A binder for this site on a tail assembly chaperone from Microbacteriaceae had to cope with grease and charge side by side. The target's strands offered hydrophobic side chains among arginines and acidic residues, while a neighbouring helix ended in glycines that left its backbone exposed. All the structures and binding outcomes described here came from computation, not from measurement.

The target sequence: MATPKTKSEDPGYDFDNWTEDDETKAILAAVPDVRFIIVERRFVGRLTDGTIIEVPLALSLDEVDELQADYSTPVDQFKAILKKLGGEESAKDFSSRDMVEAAILAEKYFRTLQRVQQAAFPE

The starting binder, a nanobody of 121 residues: QVQLQESGGGLVQPGGSLRLSCAASGRTFNIVAMSWFRQAPGKEREFVATAIWNAPATFYADSVQGRFTVSRDNAKNTVYLQMNSLKPEDTAVYYCAITLREREFYLKDYWGQGTQVTVSS

In silico complex, binder last:
Amino acid sequence: MATPKTKSEDPGYDFDNWTEDDETKAILAAVPDVRFIIVERRFVGRLTDGTIIEVPLALSLDEVDELQADYSTPVDQFKAILKKLGGEESAKDFSSRDMVEAAILAEKYFRTLQRVQQAAFPE
Amino acid sequence: QVQLQESGGGLVQPGGSLRLSCAASGRTFNIVAMSWFRQAPGKEREFVATAIWNAPATFYADSVQGRFTVSRDNAKNTVYLQMNSLKPEDTAVYYCAITLREREFYLKDYWGQGTQVTVSS
């Protein structure tokens, strides 16, 4: 029986010499490069494909309470914000993204909100 | 409604430089960013660089970091891409994109037709 081949040869995976150090480095390298800046109290994120997402940093206490009451994960809370601000189109676009990338963006947004609160109350 | 006019593409030897320009006209209200993308034959379009319009912030793909510089002239609604130390793998059609805020927190991208950049000996 002939060995199945693609246009190139099997890359020769080396399962026997894969260390925990190799695994750690590979995992870090696989993390999507999601970046953000803050402009005029707006969180401006850049996804790996170059897409720009803009979200306010000024949320009311009622809005935060509603998000935390209705949604359990940062990704779901972020999607709800996008839907409220930009409608179903914005939420659907975000929902179609790579899950790790979406999670990173959502986490960075909520951590930024937390840091703004901490800066206002430095103790 | 918005139109993008790209220029500056051409043939250049490895190690050479080119400067691309992209001017936006028509309905250019509420520009958020102008960006460059590229597509080589048989490959998916990839992000190259972005200039944020109302802040001194730029973003680059890792493959061009340190070699390419994006800049803007807000008075002319124009973005530039200075490409230095060009390599054969930079050969692609380069597309300009403009990101407009169509309504509060709703962004939409518009695209140019592209300009060919060829890097070969």

Residues are numbered sequentially along each chain, without an antibody numbering scheme. At the start, the binder's framework residues Phe47 and Phe59 rested on the target's Arg46, and its CDR2 loop covered the target's Ile37. CDR3 reached from the target's charged Arg42 and Glu54 across to the helix around Gly86.

The first mutant carried F105G in CDR3, and the model said this strengthened the interface. The binder's Phe105 had lain against the target's Arg42, Glu54, Val55, Pro56 and Leu85. Glycine gave up that packing and made a backbone hydrogen bond to the target's Ser90, while the binder's Arg101 settled against the target's Arg42. Losing the ring may have let this version of the loop sit more comfortably. The mutant became the best design so far.

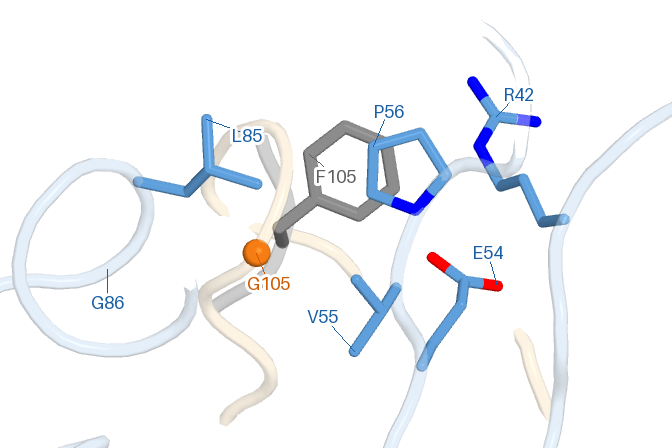
F105G near the target's Arg42, Glu54, Pro56 and Leu85, with the old side chain in gray, the new one in orange and target residues in blue. In every panel, a dashed line is a polar contact in that particular model; the text goes by what most predictions agree on, which may be fewer bonds.

Against that design, R101E in CDR3 likely lost on binding by a wide margin, and gave no reliable pose. The binder's Arg101 had formed a salt bridge with the target's Glu54, despite lying close to the positive Arg42. Reversing the charge might have suited Arg42, but it would also set acid against acid at Glu54, which probably mattered more.

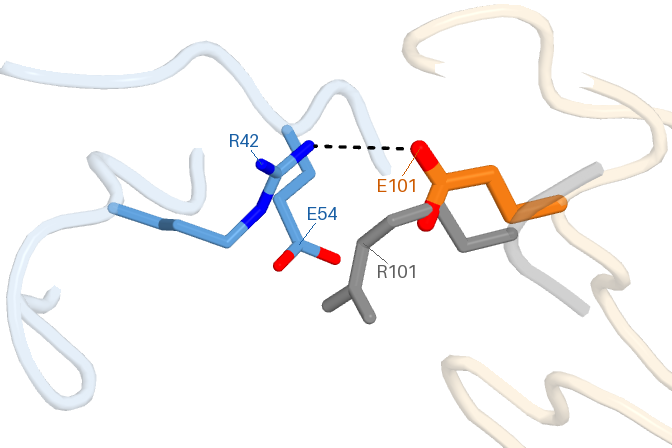
R101E beside the target's Arg42 and Glu54.

With R101E and R103N made together, the binder was expected to bind far worse, and could not be placed with confidence. Its Arg103 had touched the target's Gly86 and hydrogen-bonded to the backbone of Leu85 and Gly86, a reach that asparagine might lack. Since R101E alone had been enough to lose the pose, this said little about position 103.

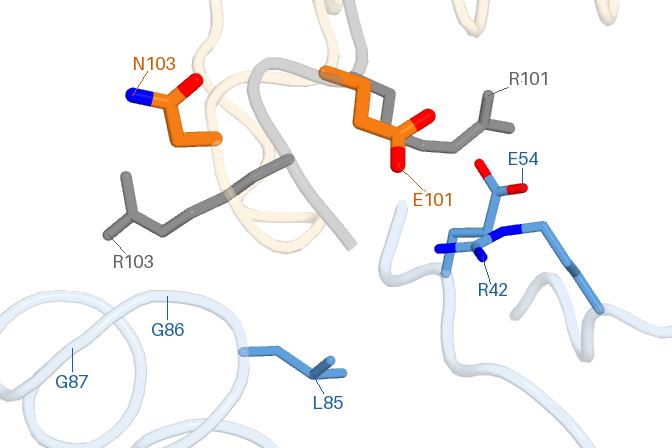
R101E and R103N with the target's Arg42, Glu54, Leu85, Gly86 and Gly87.

Next came a binder carrying V32I in CDR1 and E104S in CDR3, which underperformed the best design so far in predicted binding. Ile32 packed on the target's Glu54, which valine had only grazed. Ser104 gave up glutamate's salt bridge to the target's Arg42 and merely brushed the helix. Elsewhere, the binder's Asp62 gained a salt bridge to the target's Arg35, but its Arg103 lost the hydrogen bond to Gly86. Neither replacement could be blamed individually.

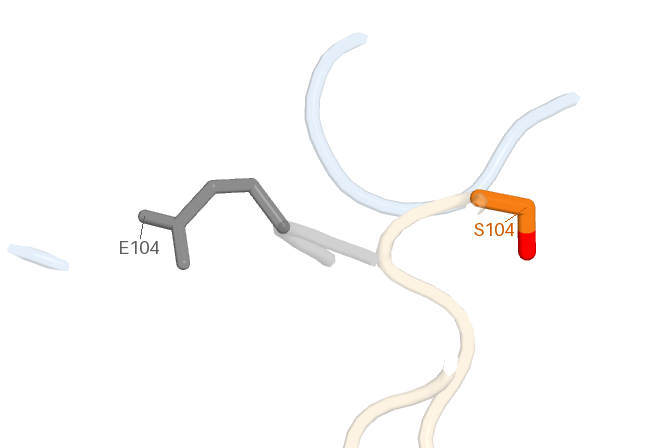
E104S, with the old binder laid onto the new pose and no target residue close enough to be drawn.

The CDR3 pair E104A and L107V was predicted to be favorable for binding. The binder's Glu104 had paired with the target's Arg42 but also sat near the like-charged Glu54. Alanine shed both interactions and made a backbone-to-backbone hydrogen bond with the target's Gly86. Val107 only skimmed the target's Ile52, Ile53 and Glu54, where leucine had packed.

Meanwhile, the binder's Val32, Phe37 and Thr99 gained packing on the target's Glu54, Gly50 and Ile52, respectively. Smaller side chains may have allowed a closer fit, though the credit belonged to the pair. This mutant, which retained F105G, became the best design so far.

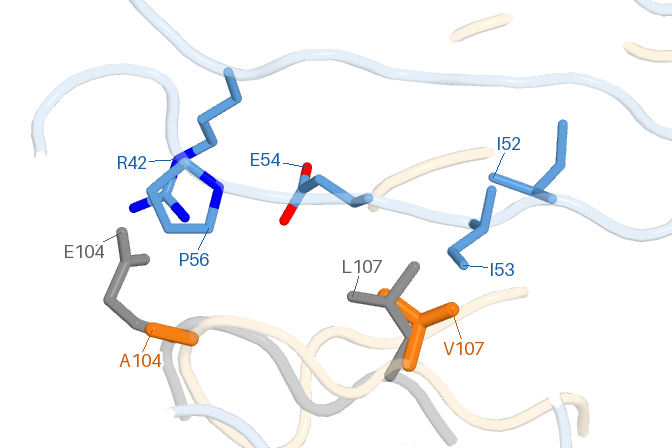
E104A and L107V with the target's Arg42, Ile52, Ile53, Glu54 and Pro56.

Combining N30S in CDR1 with G105F left the modelled complex far less readily formed, with no dependable pose. The binder's Asn30 had made no lasting contact with the target, whereas Gly105 had bonded to the target's Ser90. That made the returning ring the more obvious suspect, although the two replacements were not separated.

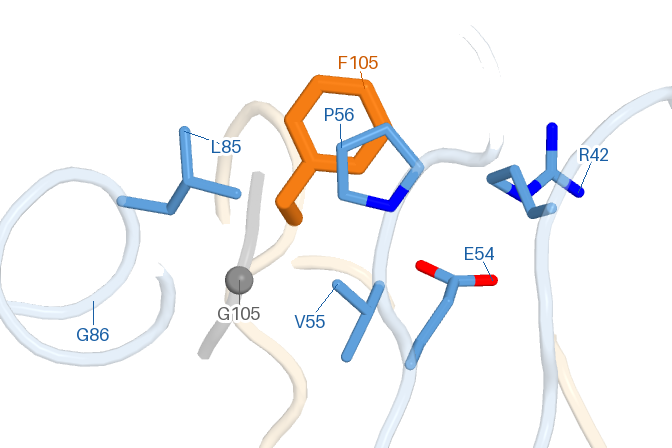
G105F near the target's Arg42, Glu54, Val55, Pro56, Leu85 and Gly86.

The model said N54S, in CDR2, left the interface about as strong as before. Asparagine and serine both just grazed the target's Val39 and Glu40, so one small polar side chain apparently served as well as another at this edge. The replacement was not kept.

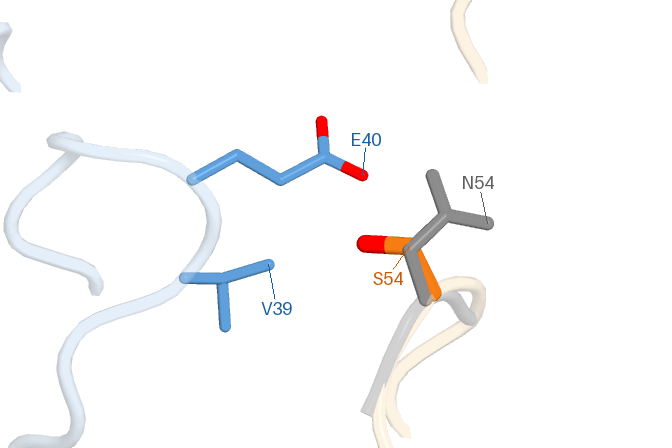
N54S beside the target's Val39 and Glu40.

Against the best design so far, G105Y likely lost heavily on binding. Tyrosine packed on the target's Arg42, Pro56 and Leu85, but the backbone bond to Ser90 disappeared. The binder's Val107 gained packing on the target's Glu54, while its Val32 lost that contact, and its Arg103 and Tyr106 lost packing on the helix. The ring seemed to win its contacts at its neighbours' expense.

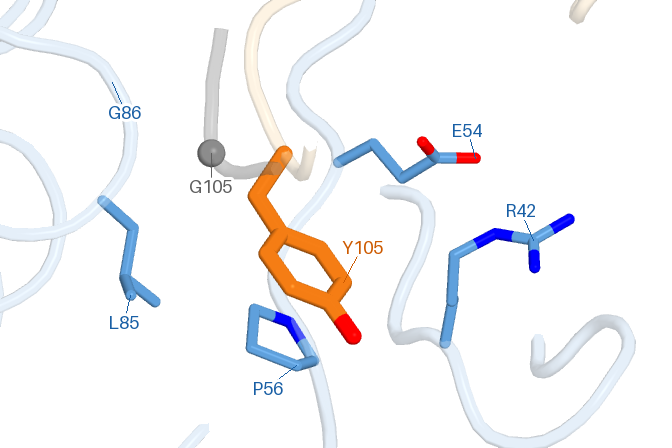
G105Y among the target's Arg42, Glu54, Pro56, Leu85 and Gly86.

With A57H in CDR2, the binder was expected to bind about equally well. Histidine rested on the target's Ile37 just as alanine had, and the binder's Phe47 lost its contact with the target's Asp49. There appeared to be room for a ring here but no reward for one, and alanine stayed.

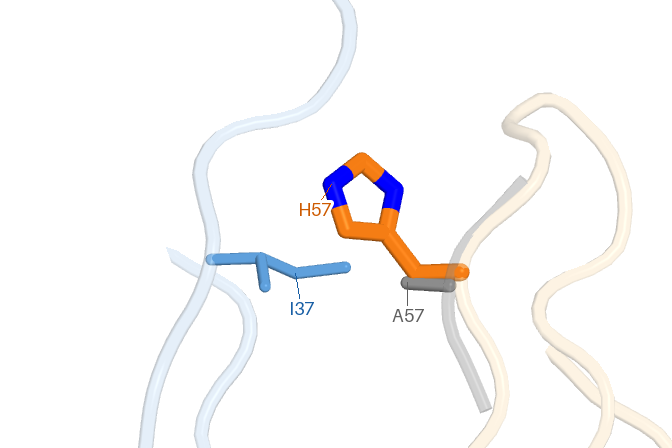
A57H next to the target's Ile37.

A binder carrying V32L in CDR1 fell far short of the best design so far in predicted binding, and found no convincing pose. Its Val32 had packed on the target's Glu54. Leucine is just as hydrophobic but reaches further, so the space may have been tight. The earlier mutant containing isoleucine here was consistent with that, though it had carried a second replacement.

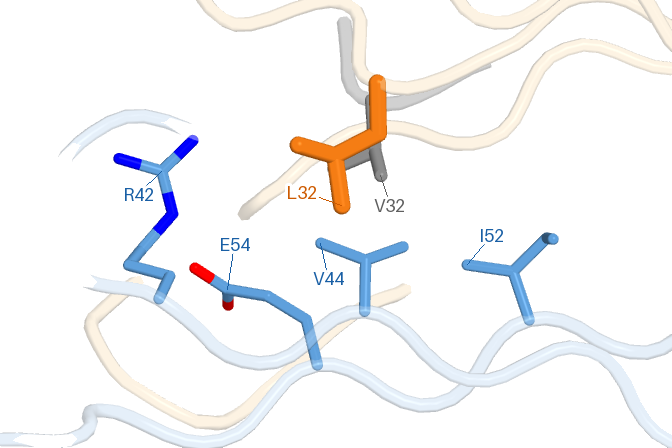
V32L near the target's Arg42, Val44, Ile52 and Glu54.

Together, N54S and A57H were computed to be roughly neutral for binding. Ser54 still brushed the target's Val39 and Glu40, His57 still lay on its Ile37, and the binder's Phe47 again lost Asp49. The two CDR2 replacements behaved together as they had apart, and were not adopted.

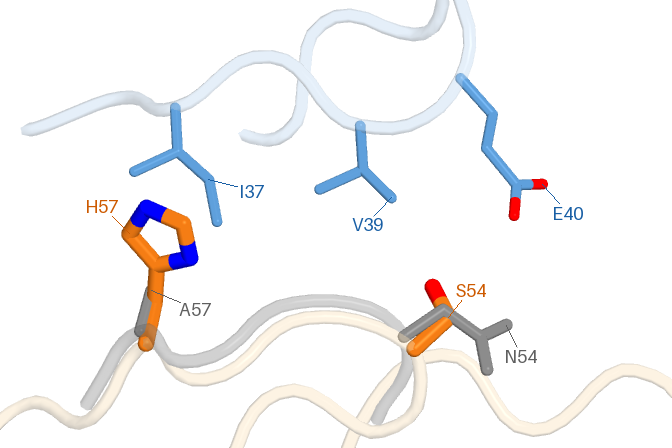
A57H and N54S with the target's Ile37, Val39 and Glu40.

Pairing P56N in CDR2 with G105F made the predicted association much poorer, and no trustworthy pose emerged. The binder's Pro56 had no persistent target contact, although a proline can help hold a loop in shape. Phenylalanine again displaced the glycine that bonded to the target's Ser90. The shared replacement cast further suspicion on Phe105 in this loop, without clearing P56N.

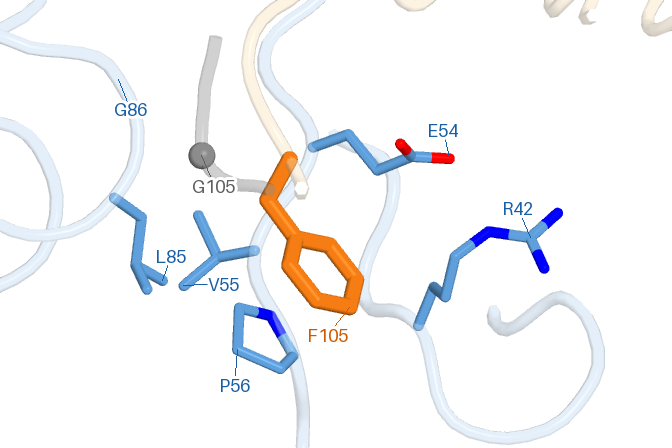
G105F with the target's Arg42, Glu54, Val55, Pro56, Leu85 and Gly86.

According to the model, Y106F in CDR3 left the strength of the interface essentially intact. Both rings packed on the target's Gly86, Glu89 and Ser90. Tyrosine's hydrogen bond to Glu89 had belonged to the starting design, and by this stage the hydroxyl seemed dispensable. Tyr106 was nonetheless retained.

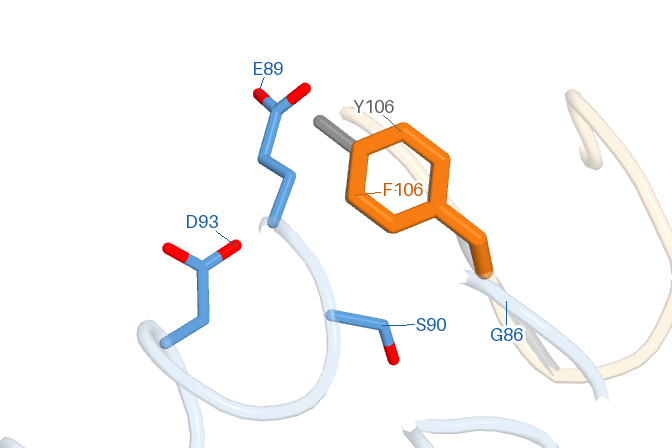
Y106F against the target's Gly86, Glu89, Ser90 and Asp93.

Set against the best design so far, A33Y in CDR1 likely lost badly on binding, and yielded no reliable pose. The binder's Ala33 had only lightly touched the target's Ile52. A light touch need not mean spare room, and tyrosine was probably too large to fit against the strand.

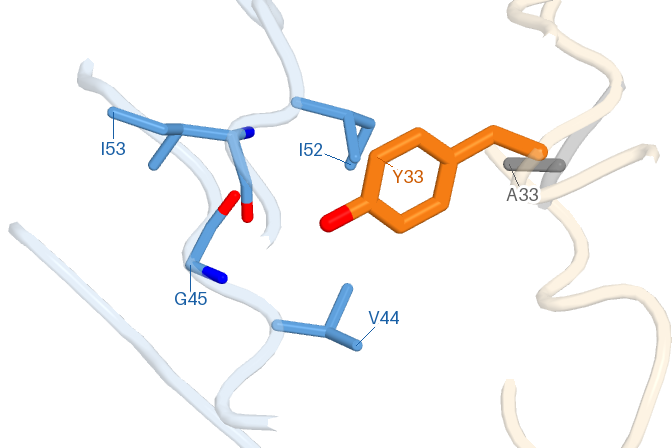
A33Y laid onto the earlier design's pose, near the target's Val44, Gly45, Ile52 and Ile53.

With R103S and G105F made together in CDR3, the binder was expected to bind about as well as the best design so far. Ser103 lost arginine's hydrogen bond and packing at the target's Gly86. Phe105, however, kept the backbone bond to Ser90 and packed on the target's Val55, Pro56, Glu63, Ile81 and Leu85. The binder's Thr50 and Val107 gained contacts, while its Ala57 came away from the target's Ile37.

A ring could therefore be accommodated at 105, perhaps because shortening residue 103 let the loop rearrange. With no predicted gain, the pair was not carried forward.

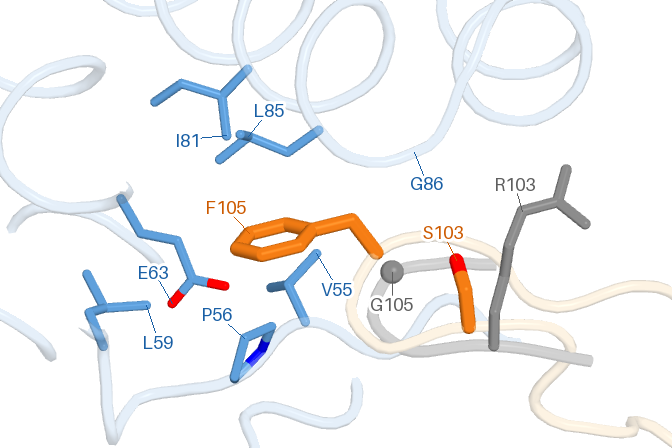
G105F and R103S with the target's Val55, Pro56, Leu59, Glu63, Ile81, Leu85 and Gly86.

A binder carrying G105V trailed the best design so far by a long way in predicted binding, and could not be positioned confidently. Glycine had bonded through its backbone to the target's Ser90. Valine branches right beside the backbone and may have hindered that arrangement, so being smaller than phenylalanine was not enough.

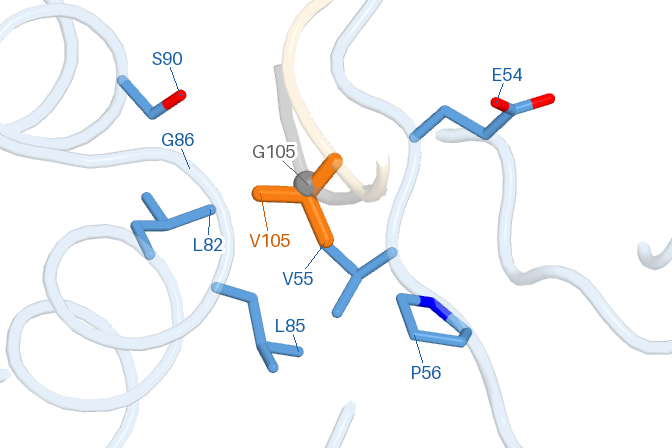
G105V near the target's Glu54, Val55, Pro56, Leu82, Leu85, Gly86 and Ser90.

The best design overall carried F105G, E104A and L107V. It was predicted to bind far better than the starting nanobody, with a confidently modelled interface.

Its sequence: QVQLQESGGGLVQPGGSLRLSCAASGRTFNIVAMSWFRQAPGKEREFVATAIWNAPATFYADSVQGRFTVSRDNAKNTVYLQMNSLKPEDTAVYYCAITLRERAGYVKDYWGQGTQVTVSS

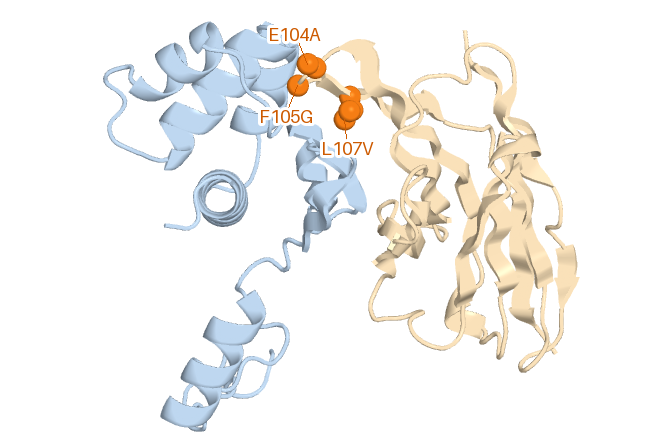
The whole final complex, with the target in pale blue, the binder in pale orange and the side chains that differ from the start as orange spheres.

The predictions favored a binder that met the target's helix largely through backbone, with Ala104 bonding to the target's Gly86 and Gly105 to its Ser90. Arg103 added a further bond to Gly86, and either tyrosine or phenylalanine at 106 lay along the helix. On the strands, they favored a positive Arg101 opposite the target's Glu54, compact Val32 and Ala33, and Val107 as part of its pair with Ala104. The binder's Phe37, Phe47 and Phe59 supplied aromatic packing around the target's Arg35, Arg46, Asp49 and Gly50. CDR2 covered the target's Ile37 and Val39, and tolerated serine at 54 and histidine at 57.

The predictions argued against an acid at the binder's position 101, extra bulk at 32 or 33, and tyrosine or valine at 105. In the trimmed loop, phenylalanine at 105 held its own only alongside Ser103. Overall, the modelled site rewarded a compact CDR3 with backbone hydrogen bonds more than it rewarded larger side chains.